# Tuning an antibody Fv against the bacterial UPF0102 protein COY17_04185

Target sequence: MNSTETGRKAETAARVYLEMRGFKILEQNWRRPRCEIDIVASKDGILHFVEVKYRRHDDQGSGLDAITASKLKQMQRSAWFYVDEVKWRGEYVLSAVEIAGPDFVVMGFLENIF

Starting Fv: VH: QVQLQQSGPELEKPGASVKISCKASGYTSSFPFANWVKQSHGKSLEWIGLIHAKKDKTSYNQKFRGKATLTVDKSSSTAYMDLLSLTSEDSAVYFCAREIGPKIDEIYWGSGTPVTVSS VL: DIELTQSPAIMSASPGEKVTMTCSASSSNGYIHWYQQKSGTSPKRWIYDDDELASGVPGRFSGSGSGNSYSLTISSVEAEDDATYYCQQDSLSPETFGSGTKVEIK

The predicted pose of the binder on its target:
């Protein structure tokens, strides 16, 4: 399985997980010049900008704990561009989903990583 | 309104350590990132790292791993940088810089903290 | 790391002249920001996101970018423009700055 197919399956697993948890999926792979958001979802009037992280093996600590300040900064800026483009005036948060292994199991979901 | 107050000049011997502070006042932003930047005399700017003031998450320039440590005191809105094992190459002005929010163009810089490492 | 190469390192200009300085990124990156720094002071964000002027920046300044090449232009320099200008990228870690272009007004 090549890296493009792996990424697509990981994002599909994350999307399904979020839908089962009552999220409405608004965007997948939202891209603009210098901005990228894996999944845009909403629940209870709140937008979630979701980073999907895939690991082939689960023998390390959670990948969600490895999200750096630089990555958070990039995610916040991408979210701002989306909010401005769609004229969103409500609350929004950054979230992350970790997917691992050949069966694409959800290993963790952190809401509001701010 | 937003003001960044950095600690004063430091004069140290090789091998010593210093702790530089950067206190924010008037700060009410949801974009809580503090940058640290080194400027050697007559030289360009080098990014040292970034800290999230509320989550204690960091990101470092690899060049400064083991040299600089970034921390924050959330109750006082003060960011800190520790410089370890000082050498003459660490002599520089060190700036903190804070962005106000994700949508605004404003970044506020402290006045800088000169650090001089004597021979 | 993204290397930002600024050119020229130093330039002289007379009031009223048009000046252009460049910043080249070693590979694809996000937005470029520009800072103005006067001697003995802190840098100030001057242009952000390639071409947006920061608050209070005179309209004689402009920025542009195409591919990995970016420029700052002053359409008609004034004495107060005597400073060093740095480009910066903050999209990829580590964030990096260019080496600066010193503008001397005669």
């Amino acid at each position: 399985m090549n890296s493009t197919e792996t990424g697509r399956k990981a994002e599909t697993a994350a999307r399904v997980y979020l839908e089962m948890r009552g999220f409405k999926i608004l965007e997948q792979n939202w891209r603009r010049p210098r901005c990228e958001i894996d999944i845009v979802a909403s629940k209870d009037g709140i937008l979630h900008f979701v980073e999907v992280k895939y690991r082939r093996h689960d023998d390390q600590g959670s990948g969600l704990d490895a999200i750096t300040a630089s990555k958070l900064k990039q995610m916040q800026r991408s979210a701002w561009f989306y909010v401005d483009e769609v004229k969103w005036r409500g609350e929004y948060v950054l979230s992350a989903v970790e997917i691992a292994g050949p069966d694409f199991v959800v290993m963790g979901f952190l809401e509001n990583i701010f | 309104q937003v003001q960044l107050q950095q600690s004063g000049p430091e004069l140290e011997k090789p091998g010593a350590s210093v702790k530089i502070s950067c206190k924010a006042s008037g700060y009410t932003s949801s974009f809580p990132f503090a940058n640290w930047v080194k400027q050697s005399h007559g030289k360009s700017l080098e990014w040292i790292g970034l800290i999230h003031a509320k989550k204690d998450k960091t990101s470092y320039n690899q060049k400064f791993r083991g040299k600089a440590t970034l921390t924050v005191d959330k109750s006082s809105s003060t960011a800190y940088m520790d410089l370890l094992s000082l050498t003459s190459e660490d002599s520089a002005v060190y700036f903190c810089a804070r962005e106000i929010g994700p949508k605004i163009d404003e970044i506020y810089w402290g006045s800088g903290t000169p650090v001089t490492v004597s021979s | 790391d993204i290397e930002l190469t600024q050119s020229p390192a130093i330039m002289s200009a007379s009031p009223g002249e048009k000046v252009t300085m460049t910043c080249s990124a070693s590979s694809s990156n996000g937005y470029i920001h520009w800072y103005q720094q006067k001697s003995g002071t802190s840098p100030k964000r001057w242009i952000y996101d390639d071409d947006e002027l920061a608050s209070g920046v005179p309209g004689r300044f402009s920025g542009s970018g195409s591919g990995n090449s970016y420029s700052l232009t002053i359409s008609s320099v004034e004495a107060e423009d005597d400073a060093t200008y740095y480009c910066q990228q903050d999209s990829l870690s580590p964030e990096t700055f260019g080496s600066g272009t010193k503008v001397e007004i005669k």

The site combines helical residues, including Ala69, Ser70, Leu72, Lys73, Gln76, Arg77, Trp80 and Phe81, with loop residues such as Arg34, Thr68 and Phe114. Binder residues are marked VH or VL and numbered sequentially along each chain; unmarked residues belong to the target. All structures and outcomes here come from computation, with no affinity ever measured.

## 1. VH positions 33 and 99, VL position 29

What happens when VH p.Phe33Lys, VH p.Glu99Arg and VL p.Asn29Lys enter the starting design together?

Prediction: Affinity is expected to be far lower, and no reliable binding mode emerges. VH Phe33 normally rests against Ala69, Leu72, Lys73 and Gln76, VH Glu99 forms salt bridges with Lys73 and Arg77, and VL Asn29 grazes Arg34. Each mutation brings positive charge toward a basic residue, so repulsion is plausible, though their effects cannot be separated.

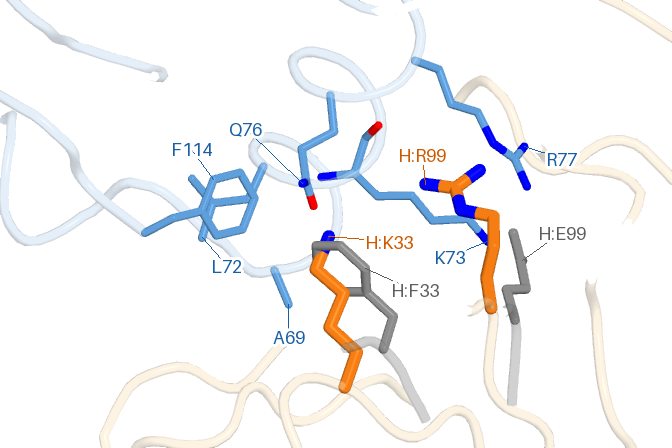
VH p.Phe33Lys and p.Glu99Arg are overlaid on the earlier pose near Lys73 and Arg77, with old side chains gray, new ones orange and target residues blue. The close-ups each come from a single predicted structure, whose polar contacts are dashed; only those that persist from model to model count as bonds in the text.

## 2. VH position 31

How does VH p.Phe31Leu compare with the running best?

Prediction: The predicted affinity is about the same. The phenylalanine lies against Lys73, Gln76 and Arg77, whereas leucine makes no lasting contact. VH Pro32, Glu99 and Ile104 pick up packing with Trp80, perhaps offsetting this and the lost backbone hydrogen bonds to Ala69 and Phe114. The starting design stays.

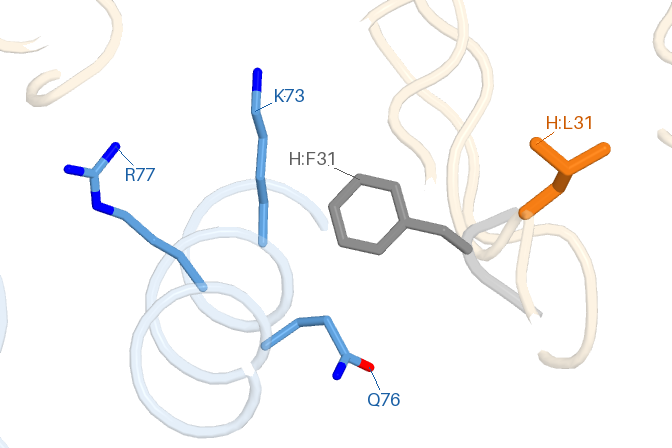
VH p.Phe31Leu is shown with Lys73, Gln76 and Arg77.

## 3. VL position 93

What does VL p.Ser93Arg do?

Prediction: The predicted affinity decreases sharply, and the Fv cannot be placed with confidence. The serine only brushes Ser70, so lost contact explains little. A long, positive side chain may crowd this spot or repel nearby Lys71 and Lys73.

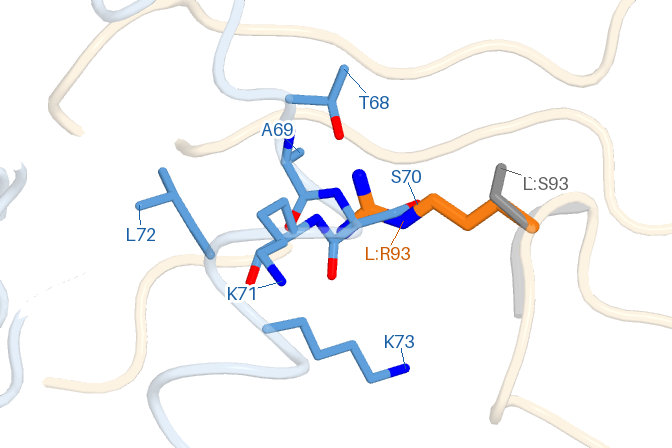
VL p.Ser93Arg is overlaid on the earlier pose beside Ser70, Lys71 and Lys73.

## 4. VH position 33

How does VH p.Phe33Leu fare?

Prediction: This variant's predicted affinity is much lower, with no dependable pose. Leucine remains hydrophobic but lacks the broad, flat face that phenylalanine presents to Ala69, Leu72, Lys73 and Gln76. Since this mutation stands alone, the ring's size and shape appear to matter.

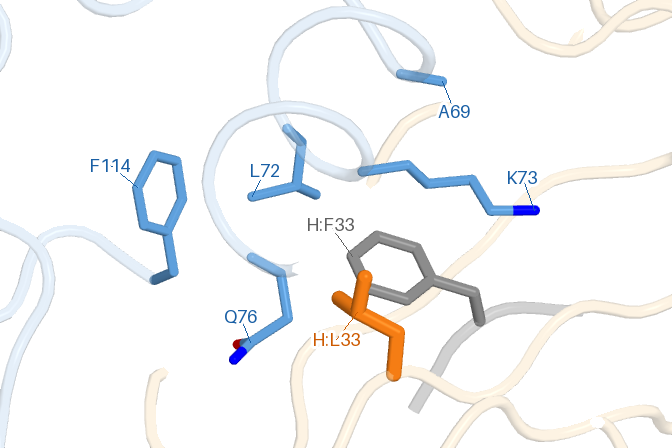
VH p.Phe33Leu is shown with Ala69, Leu72, Lys73 and Gln76.

## 5. VH position 57

What follows from VH p.Lys57Arg in CDR-H2?

Prediction: Computed affinity is essentially unchanged. Arginine keeps the lysine's packing against Ala69 and Leu72 but drops its hydrogen bond to the Asp65 backbone. VH Lys55 also loses its bond to the Phe114 backbone, suggesting that neither bond is critical. The lysine is retained.

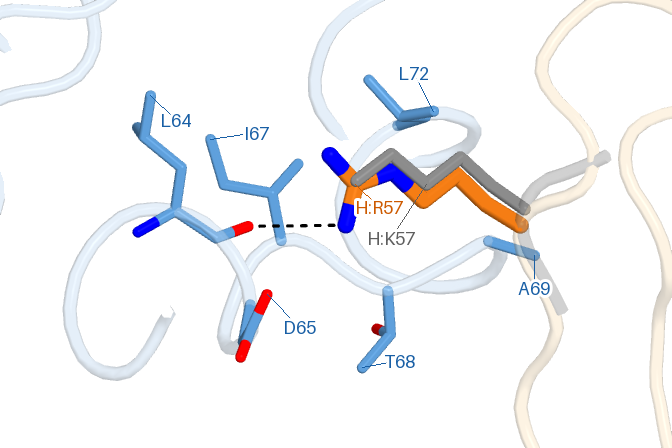
VH p.Lys57Arg is shown with Asp65, Ala69 and Leu72.

## 6. VH position 52

What is the effect of VH p.His52Tyr?

Prediction: Modelled affinity stays level. Histidine skims Ala69, Leu72 and Phe114, while the larger tyrosine settles against Leu72 and Phe114. That gain may be cancelled as VH Phe33 leaves Ala69 and VH Lys55 loses its hydrogen bond to Phe114. The running best stands.

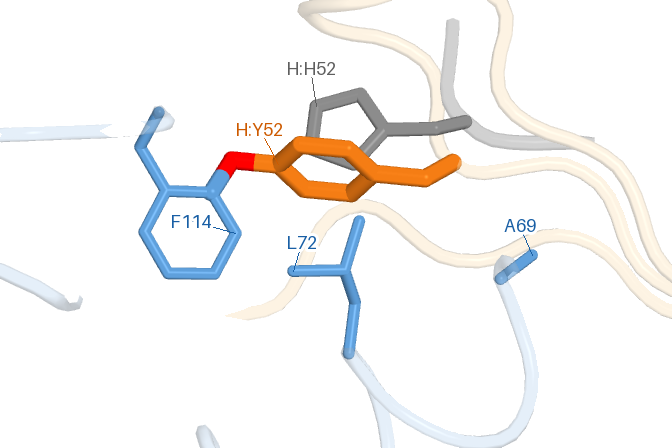
VH p.His52Tyr is shown with Ala69, Leu72 and Phe114.

## 7. VH position 102

How does the design respond to VH p.Pro102Phe in CDR-H3?

Prediction: There is little change in predicted affinity. Both proline and phenylalanine lean on Trp80, but in the variant VH Phe31 no longer meets Lys73, Gln76 or Arg77. The larger ring seems to bring no net benefit, and proline stays.

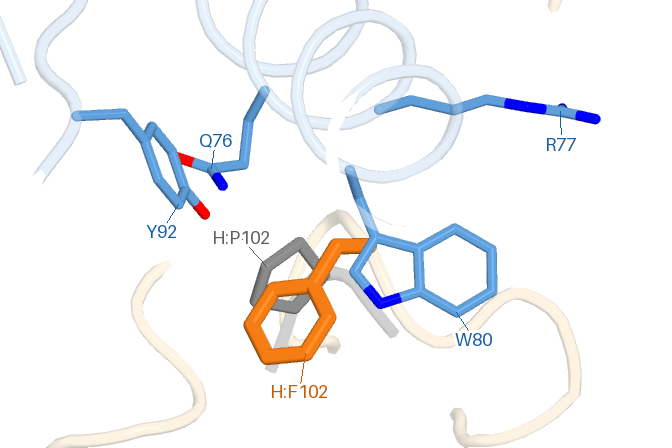
VH p.Pro102Phe is shown with Gln76, Arg77 and Trp80.

## 8. VH positions 33 and 52, VL position 90

What comes of combining VH p.Phe33Pro, VH p.His52Arg and VL p.Asp90Lys?

Prediction: The predicted affinity is far lower, and the binding geometry is uncertain. The variant removes the VH Phe33 ring, replaces the lightly touching VH His52, and reverses the charge of VL Asp90, which pairs with Lys73 and Arg77. Repulsion may contribute, but variant 4 suggests that losing the ring could suffice.

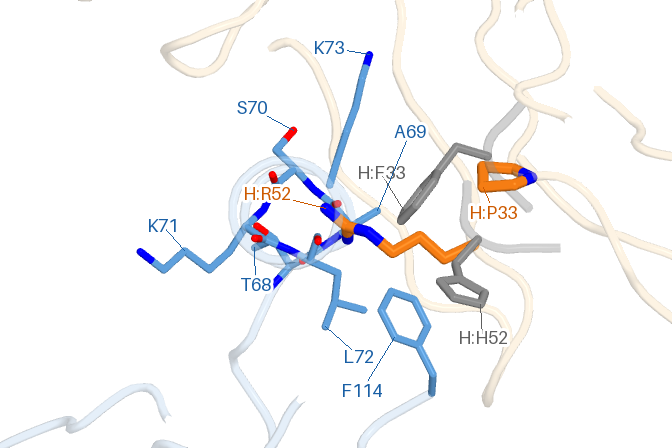
VH p.Phe33Pro and p.His52Arg are overlaid on the earlier pose near Ala69, Leu72, Lys73 and Phe114.

## 9. VH position 104

Where does VH p.Ile104Pro leave the design?

Prediction: The predicted affinity increases, making this variant the running best. Isoleucine has no persistent target contact, and proline only just reaches Arg34 and Arg77. The gains lie elsewhere: VH Pro102 packs against Arg77 and hydrogen-bonds to it through its backbone, and VH Ser59 bonds to the Ser70 backbone. Removing a bulky, branched side chain may let CDR-H3 sit closer.

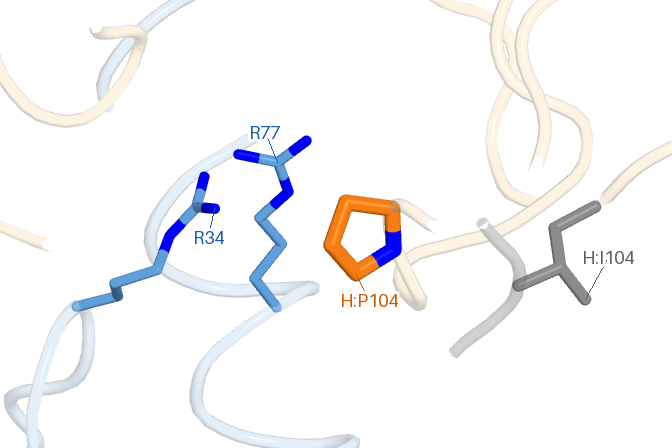
VH p.Ile104Pro is shown with Arg34 and Arg77, the old binder overlaid on the new pose.

## 10. VH position 59

What does VH p.Ser59Leu do to the running best?

Prediction: A steep decrease in predicted affinity follows, leaving no trustworthy pose. The serine hydrogen-bonds to both the side chain and backbone of Ser70. Leucine has no hydroxyl and is probably too large for this close polar fit.

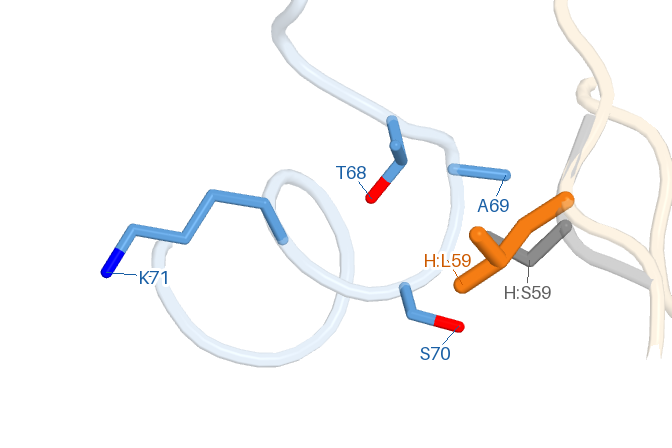
VH p.Ser59Leu is overlaid on the earlier pose beside Thr68, Ala69 and Ser70.

## 11. VH position 55, VL positions 30 and 31

How do VH p.Lys55Asn, VL p.Gly30Leu and VL p.Tyr31Phe perform together?

Prediction: The predicted affinity is higher, and all three carry forward. VL Phe31 keeps the tyrosine's contact with Arg34 and trades Pro33 for Phe81, a suitable partner for a nonpolar ring. VL Leu30, like glycine, only grazes Arg34. VH Asn55 gives up the lysine's hydrogen bond and packing with Phe114 and just brushes Leu72. VL His33 and Asp90 also lose polar links to Arg34. The new aromatic contact may help, but no single mutation can be credited.

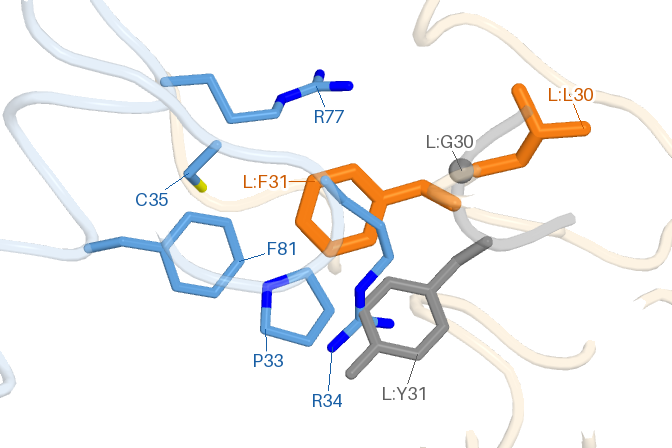
VL p.Tyr31Phe and p.Gly30Leu are shown with Pro33, Arg34 and Phe81.

## 12. VH positions 31 and 99, VL position 29

What results from VH p.Phe31Gln, VH p.Glu99Tyr and VL p.Asn29Asp?

Prediction: The predicted affinity decreases, so the running best holds. VH Gln31 touches Trp80 instead of Lys73 and Gln76. VH Tyr99 hydrogen-bonds and packs with Lys73 but cannot reproduce the glutamate's salt bridges to Lys73 and Arg77. VL Asp29, like asparagine, hardly reaches Arg34. VH Ser30 loses its bond to Gln76, and VH Pro102 its hold on Arg77 and Trp80. Weaker charge pairing is one possible cause among these changes.

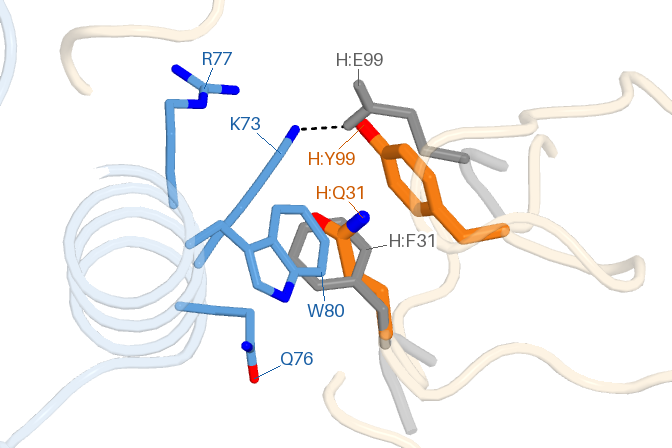
VH p.Phe31Gln and p.Glu99Tyr are shown with Lys73, Gln76, Arg77 and Trp80.

## 13. VH position 31

What about VH p.Phe31Asp alone?

Prediction: Computed affinity is much lower. Despite the basic residues nearby, aspartate finds no stable partner, and the ring's packing with Lys73 and Gln76 disappears. VH Ser30, Ser59 and Glu99 lose polar links to Gln76, Ala69 and Arg77, respectively, although VL Asp49 gains a salt bridge to Arg77. Since leucine is tolerated in variant 2, this position seems to prefer nonpolar character without requiring a ring.

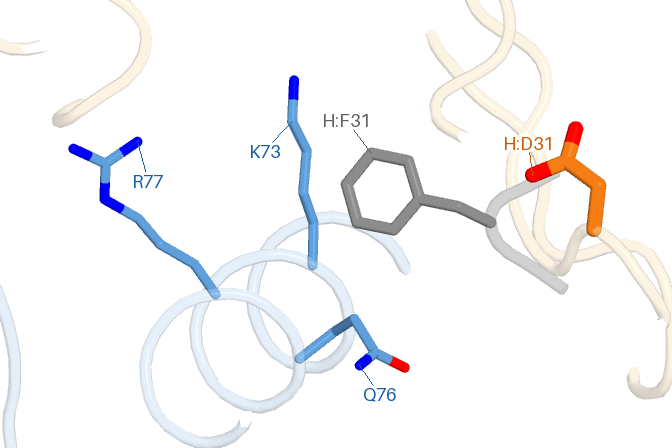
VH p.Phe31Asp is shown with Lys73, Gln76 and Arg77.

## 14. VH position 104

How does VH p.Pro104Ala compare?

Prediction: Its predicted affinity is higher, and it becomes the running best. Proline by now packs against Arg77, which alanine scarcely touches. Arg77 exchanges salt bridges with VH Glu99 and VL Asp90 for one with VL Asp49, and gains a hydrogen bond to the VH Lys103 backbone. VH Ser59 adds a bond to Thr68, while VH Lys57 leaves Leu72. The progression from isoleucine through proline to alanine suggests that less bulk helps neighboring residues engage.

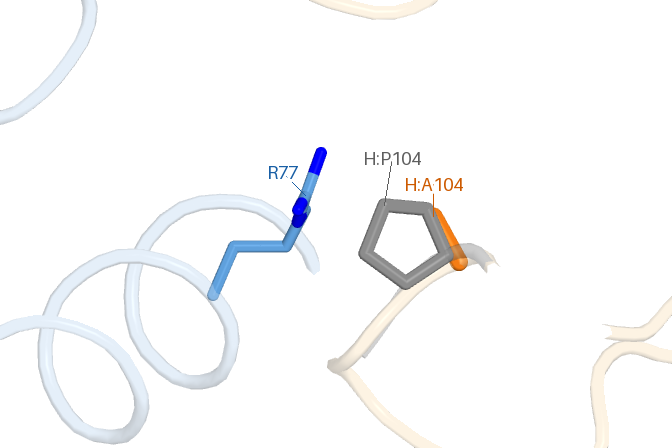
VH p.Pro104Ala is shown with Arg77.

## 15. VL position 29

What change does VL p.Asn29Leu bring?

Prediction: The predicted affinity decreases greatly, and the mutation is not kept. Asparagine lightly touches Arg34 and leucine makes no sustained contact, while VL Leu30 gains packing with Arg34. These small shifts do not explain so large a drop.

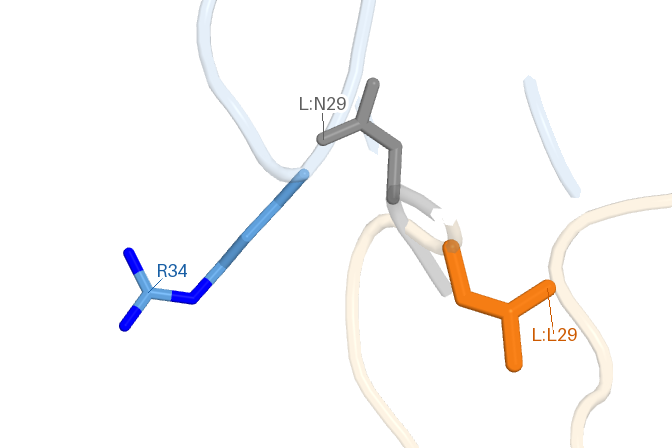
VL p.Asn29Leu is shown with Arg34.

## What the target wants

Variant 14 is the overall best, carrying VH p.Lys55Asn, VH p.Ile104Ala, VL p.Gly30Leu and VL p.Tyr31Phe. Its predicted affinity is far higher than the starting design's, though confidence in its modelled interface is only moderate.

Final Fv: VH: QVQLQQSGPELEKPGASVKISCKASGYTSSFPFANWVKQSHGKSLEWIGLIHAKNDKTSYNQKFRGKATLTVDKSSSTAYMDLLSLTSEDSAVYFCAREIGPKADEIYWGSGTPVTVSS VL: DIELTQSPAIMSASPGEKVTMTCSASSSNLFIHWYQQKSGTSPKRWIYDDDELASGVPGRFSGSGSGNSYSLTISSVEAEDDATYYCQQDSLSPETFGSGTKVEIK

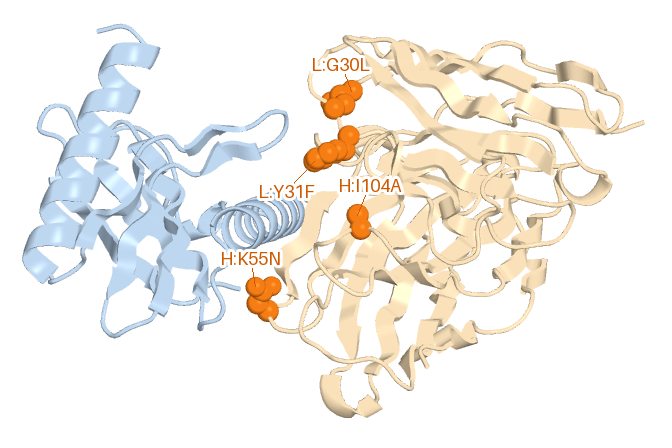
The final complex has the target in pale blue, the binder in pale orange and side chains that differ from the start as orange spheres.

The predictions favor phenylalanine at VH 33 against Ala69, Leu72 and Lys73, a nonpolar side chain at VH 31, and a small hydrogen-bonding serine at VH 59 beside Thr68 and Ser70. The best model meets the basic surface with acids: VH Glu99, VL Asp90 and VL Glu95 pair with Lys73, VL Asp49 with Arg77, and VL Asp50 with Arg34. A small residue at VH 104 is favored, with VH Pro102 and Lys103 engaging Arg77 and Trp80. VL Phe31 covers Arg34, Arg77 and Phe81, although its individual contribution is untested.

The predictions argue against adding positive charge near Lys73 and Arg77, removing the VH 33 ring, placing aspartate at VH 31, or putting leucine at VH 59 or VL 29. The larger side chains tried at VH 52, 57 and 102 bring no predicted gain.